# A nanobody at the surface of lysozyme

The target is lysozyme: MSNIKYIIVHCSYTPDNMDIGVETIDRWHREKGWMGCGYHAVIKRDGTVELGRPLDKNGAHVKGMNSSSKGICLIGGMNRSKDGPALNFTDEQYESLRDLIDQWKDWHFPTAKVKGHTDFDKGKTCPNFDAELWYNEDKLEKTF

The starting nanobody, numbered sequentially rather than by an antibody scheme: EVQLVESGGGLVQAGGSLRLSCVASGITRRNSLRAWYRQPPGNERDWVATILKSKTSYADSVKGRFTVSRDNAKNTLYLQMNSLEPEDTATYYCWDDAAIIWGQGTLVTVSS

The two are predicted to dock like this:
Amino acid sequence: MSNIKYIIVHCSYTPDNMDIGVETIDRWHREKGWMGCGYHAVIKRDGTVELGRPLDKNGAHVKGMNSSSKGICLIGGMNRSKDGPALNFTDEQYESLRDLIDQWKDWHFPTAKVKGHTDFDKGKTCPNFDAELWYNEDKLEKTF
Amino acid sequence: EVQLVESGGGLVQAGGSLRLSCVASGITRRNSLRAWYRQPPGNERDWVATILKSKTSYADSVKGRFTVSRDNAKNTLYLQMNSLEPEDTATYYCWDDAAIIWGQGTLVTVSS
């Protein structure tokens, strides 16, 4: 029974033609010495949801915020040239993201604010859009 | 409060099939994210399959062999497991992401 303040949206910062999911992220995070995928959910390009850490455990996704937040990662966010950010998430990804956040807020975290990783790390554009604005007002604005 | 009860585990020969069920009792969210995990002997609990509304996803190791589905009228989540292999041996757990609750698990043993 955590007092969760935030649902934090991330991206993998991978090109839109790169087919990765929770298994790849789990491997990357274990290589960092973590106990597997640091996100609670990973949303692939076709909108399918893969699960990382179950919601009854803390994530490992934002320094200082892991005990007060839950993390969702969208696959994408790098341009095809691999030299900068892109806002290249699919309609299916946005639909699944809203569905999942709605469920979490409806049943467990009604007061949690939807934020992007960039809201806690000035050096990042992740997830490349203003997640709070998108969730609350259905408006999509780049953060890069 | 939600409770989840898995059933359908047992001993099966390699190449065989088995269908697991997970019955939920209590108030549940219609079309919530439900999932199957499994814990092989001596290992961590691994994600197997997810259903959110009508959209399903699978771990690479089970794709094409396992099918997750649900019957909202019976509050039941299913896992159809075909072409079973010894590496599928594990305790299988049902998870309801909206309720943040686990089932007790059902053991599946696949013999060669």

Every structure and every statement about binding here comes from computation, not experiment.

## CDR3 and the flank of CDR2

The first mutant carries Ile100→Leu in CDR3, where the isoleucine rests against the target's Leu55, Asp56, His108 and Phe109. It should bind less avidly than the baseline, the best design so far. Leucine keeps the target's Leu55 and His108 and reaches Met1, but leaves Asp56 and Phe109. The backbone hydrogen bond to His108 also shifts from the binder's Ala99 to its Asp97. The two side chains are isomers, so the position of the branch probably matters.

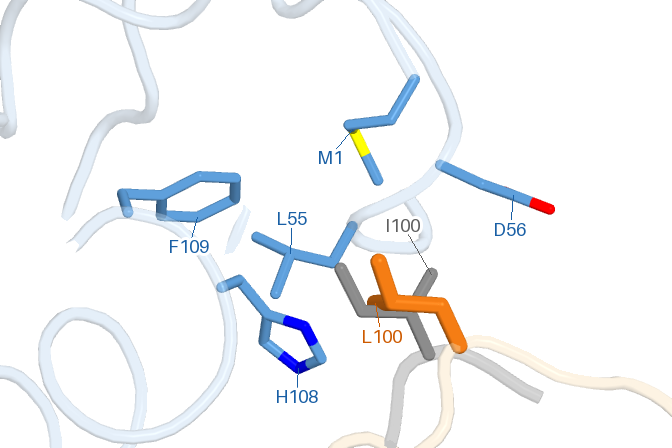
Ile100→Leu, with the old side chain gray, the new one orange and the target's Met1, Leu55, Asp56, His108 and Phe109 blue. In every panel, a dashed line is a polar contact in that particular model; only those that persist from model to model count as bonds in the text.

Thr56→Ile alters a CDR2 residue that only grazes the target's Thr48. Predicted binding seems weaker than for the baseline. Isoleucine makes the same marginal contact, so the interface offers no clear explanation.

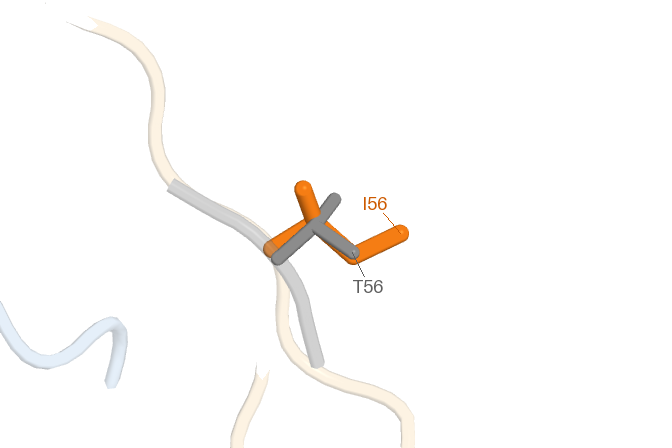
Thr56→Ile, with no target residue near enough to be drawn.

Asp97→Gly removes a CDR3 side chain that lies against the target's Leu55 and hydrogen-bonds to its Trp104. The computed outcome is a large loss. Glycine keeps neither interaction, and contacts rearrange at the binder's Lys55, Ser57 and Trp95. Carboxylates are good acceptors for the indole NH of tryptophan, and this pairing may hold the loop in place.

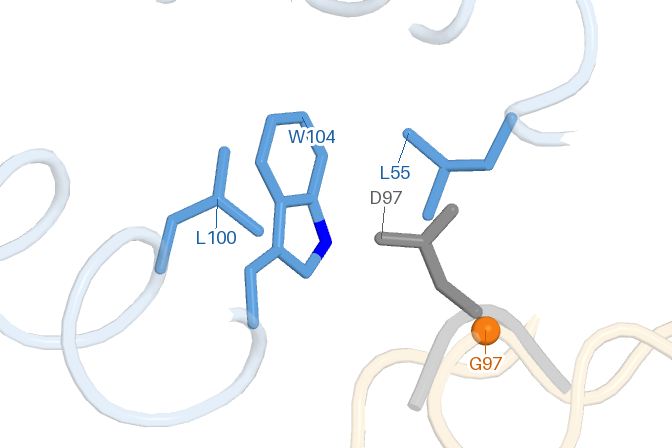
Asp97→Gly beside the target's Leu55, Leu100 and Trp104.

Asp97→Asn gives the same residue, partner of the target's Leu55 and Trp104, an amide in place of its carboxylate. Affinity is estimated to be lower than the baseline's. Asparagine still meets Leu55, but the hydrogen bond is gone, and the binder's Trp95 leaves the target's Asp56. Similar size appears to recover only part of what aspartate provides.

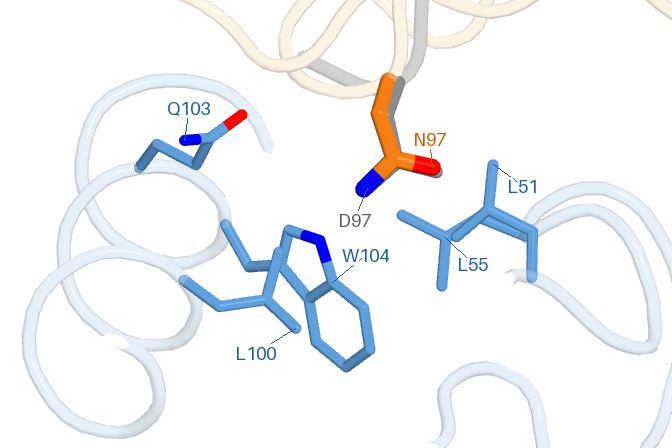
Asp97→Asn among the target's Leu51, Leu55, Leu100, Gln103 and Trp104.

Ala98→Ile enlarges a CDR3 residue whose backbone hydrogen-bonds to the target's His108. After this swap, the binder is predicted to bind more loosely. Isoleucine keeps that bond and adds packing on the target's Gln103 and Trp107, while the neighbouring Ala99 loses its own bond to His108. The extra bulk may disturb how the loop sits.

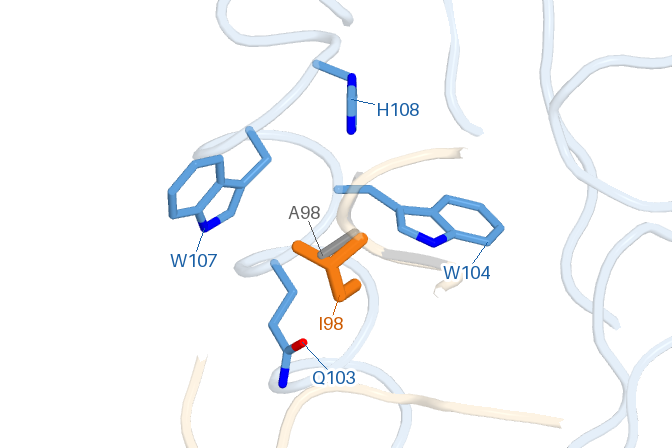
Ala98→Ile near the target's Gln103, Trp104, Trp107 and His108.

Tyr58→Arg changes a CDR2 residue that just brushes the target's Glu50. On this prediction, binding would be about the same. Arginine remains at the margin and forms no salt bridge, which suggests that a nearby opposite charge is of little use unless the side chains meet.

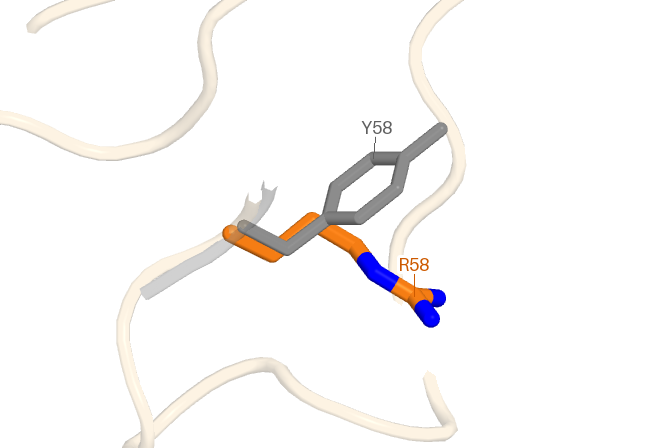
Tyr58→Arg, with no target residue within drawing range.

Ile100→Arg puts a charge where isoleucine contacts the target's Leu55, Asp56, His108 and Phe109. This mutant should bind far less avidly than the baseline. No reliable bound arrangement emerges, so its contacts cannot be read. A long, charged side chain plausibly suits this largely nonpolar patch even less than leucine does. With none of these swaps kept, the starting sequence remains the baseline.

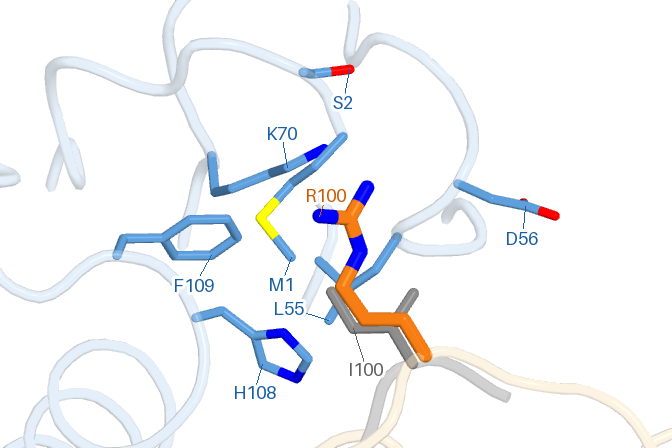
Ile100→Arg with the target's Met1, Leu55, Asp56, Lys70, His108 and Phe109.

## CDR2 along the target's strand

Ser57→Ala removes a CDR2 hydroxyl that hydrogen-bonds to the backbone of the target's Val49. Predicted binding seems stronger than for the baseline, and the swap is carried forward. Alanine only skims the target's Thr48, Val49 and Glu50, while the binder's Leu33 gains contact with the target's Leu100. A hydroxyl must shed water to bond at an interface, so serine may have contributed little, and its removal may let the surfaces settle together.

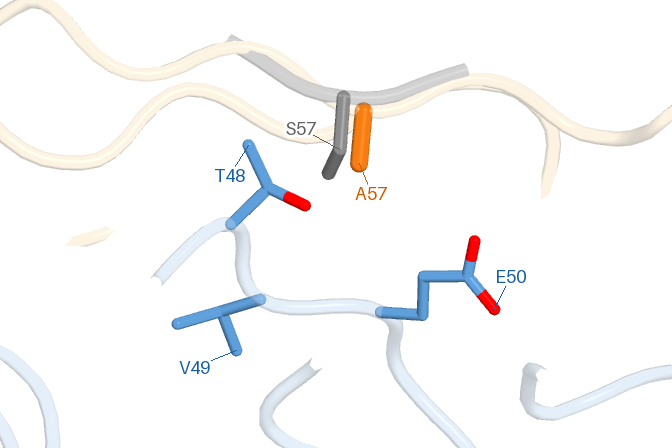
Ser57→Ala alongside the target's Thr48, Val49 and Glu50.

Leu52→Phe replaces a CDR2 side chain in only faint contact with the target's Val49, Ser96, Asp99 and Gln103. The computed outcome is an improvement, and this mutant becomes the baseline. The ring packs against the target's Val49, Asp99 and Leu100, although the binder's Leu33 gives up its contact with that leucine. Phenylalanine probably fills a space between strand and helix that the smaller side chain leaves open.

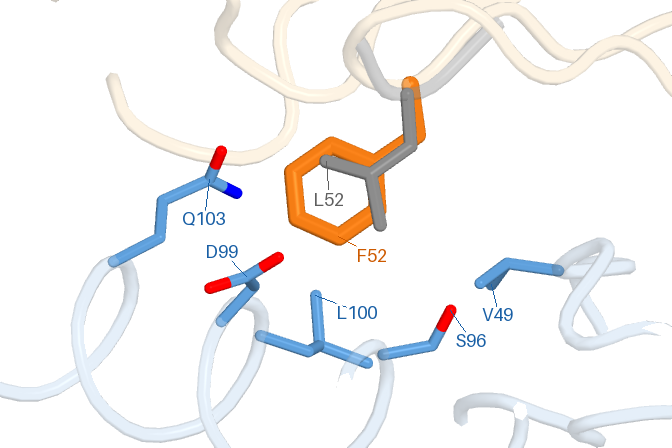
Leu52→Phe among the target's Val49, Ser96, Asp99, Leu100 and Gln103.

Thr50→Trp enlarges a CDR2 residue that, in the current baseline, touches the target's Val49 and hydrogen-bonds to its backbone. Affinity is estimated to be close to the baseline's, so threonine stays. Tryptophan keeps both interactions and adds the target's Leu51, and the framework picks up contacts with the target's Pro54 and Met35. However, the binder's Leu33 loses Val49 and Leu51, its Arg29 loses a salt bridge, and its Asp46 approaches the like-charged Asp26 of the target. Gains and losses appear to cancel.

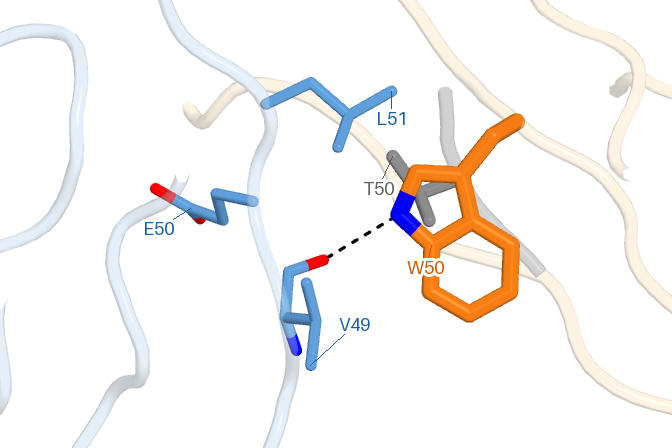
Thr50→Trp beside the target's Val49, Glu50 and Leu51.

## Loops facing the target's helices

Arg29→Ile replaces a CDR1 residue that lies on the target's Gln103 and Trp107 and forms a salt bridge with its Asp106. After this swap, the binder is predicted to bind much as before, and the baseline is unchanged. Isoleucine makes no lasting contact with the target. The arginine's interactions may therefore be worth little overall, as is common for salt bridges that compete with water.

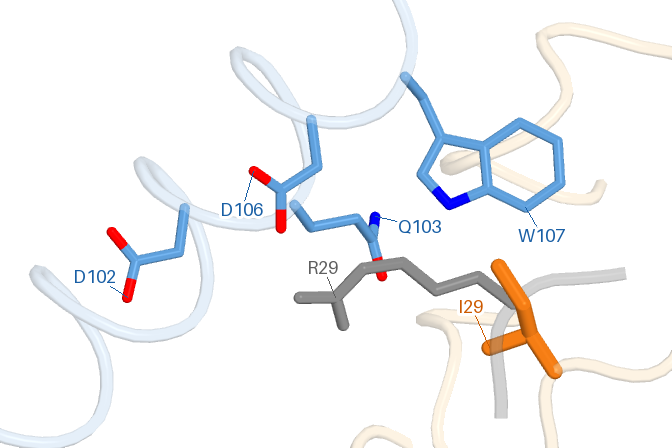
Arg29→Ile with the target's Asp102, Gln103, Asp106 and Trp107.

Ala98→Leu returns to the CDR3 alanine, which now touches the target's Gln103 as well as bonding to His108. On this prediction, binding would be much weaker. Leucine keeps both interactions and adds the target's Trp107, and the binder's Asn31 and Asp97 gain backbone hydrogen bonds to Gln103 and His108, respectively. These contacts do not explain the loss. As with isoleucine, the bulk may strain the loop's fit against the helix.

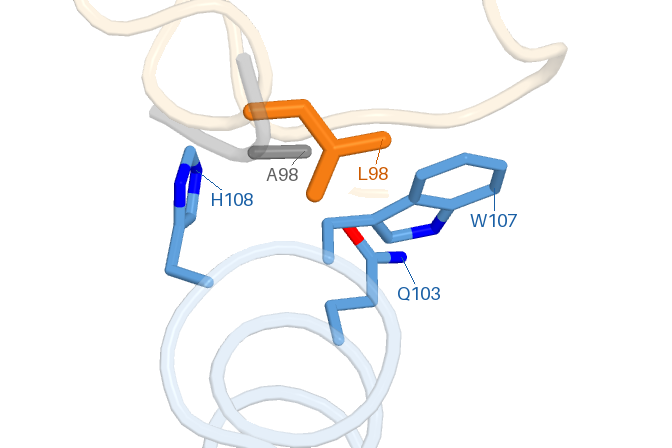
Ala98→Leu near the target's Gln103, Trp107 and His108.

Ala59→Tyr extends a CDR2 residue that scarcely reaches the target's Glu23. The mutant should bind more avidly than the baseline and takes its place. Tyrosine packs against Glu23, while the binder's Asp60 loses a backbone hydrogen bond to that glutamate. The ring probably gains more by covering the glutamate's methylene groups than the lost bond costs.

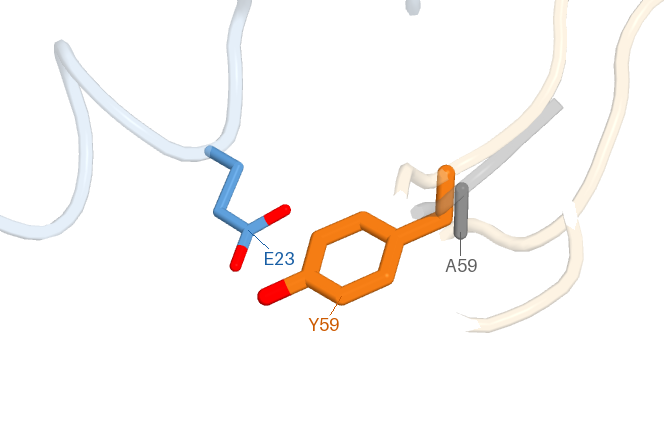
Ala59→Tyr next to the target's Glu23.

Ala98→Asn places a polar side chain where alanine meets the target's Gln103 and His108. Predicted binding seems weaker than for the baseline. Asparagine keeps the backbone bond but trades Gln103 for Trp107, and the binder's Ala99 loses its bond to His108. Since polar and nonpolar replacements both fare worse, size is the likeliest common cause.

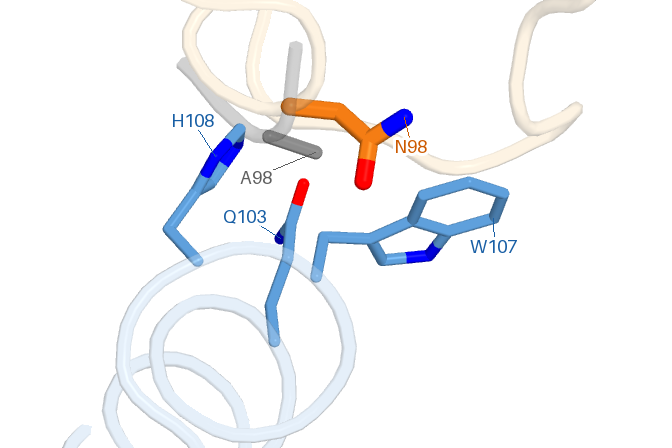
Ala98→Asn with the target's Gln103, Trp107 and His108.

Asp97→Gln lengthens and neutralizes the CDR3 residue that contacts the target's Leu55 and bonds to its Trp104. The computed outcome is a large loss. Glutamine keeps Leu55 and makes a backbone hydrogen bond to the target's His108, but none to Trp104. The binder's Leu33 and Ala99 lose their backbone bonds to the target's Gln103 and His108, and its Ala98 moves from Gln103 to Trp107. Glycine, asparagine and glutamine all forfeit the Trp104 bond, suggesting that both the charge and the short reach of aspartate matter.

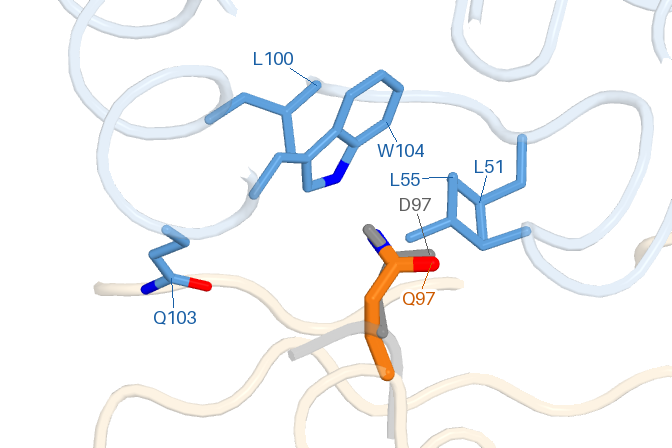
Asp97→Gln among the target's Leu51, Leu55, Leu100, Gln103 and Trp104.

## What the target wants

The best design combines Ser57→Ala, Leu52→Phe and Ala59→Tyr. Its interface is modelled with confidence, and it is predicted to bind far better than the starting nanobody.

Its sequence is: EVQLVESGGGLVQAGGSLRLSCVASGITRRNSLRAWYRQPPGNERDWVATIFKSKTAYYDSVKGRFTVSRDNAKNTLYLQMNSLEPEDTATYYCWDDAAIIWGQGTLVTVSS

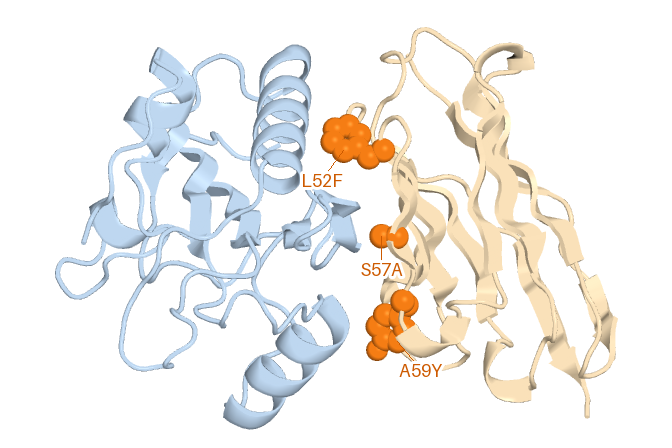
The final complex, with the target pale blue, the binder pale orange and the side chains that differ from the start as orange spheres.

In CDR3, the predictions favor a short carboxylate at position 97 for the target's Trp104, a small alanine at 98 beside its His108, and a branched, nonpolar isoleucine at 100 against its Leu55. In CDR2, they favor alanine over serine at 57 and aromatic rings where a side chain otherwise falls short: Phe52 against the target's Val49, Asp99 and Leu100, and Tyr59 against its Glu23.

The binder's Leu33, Tyr37, Trp47, Trp95 and Trp102 cover the target's surface from Val49 to Asp56, and its Lys53 pairs with the target's Asp99, though none of these is tested by a swap. Binder positions 29, 50 and 58 each tolerate the one replacement tried, without predicted benefit.

The predictions argue against removing the carboxylate at 97, adding bulk at 98, placing leucine or especially arginine at 100, and using isoleucine at 56. On this target, added contacts seem to help when they fill available space and leave the fit of CDR3 undisturbed.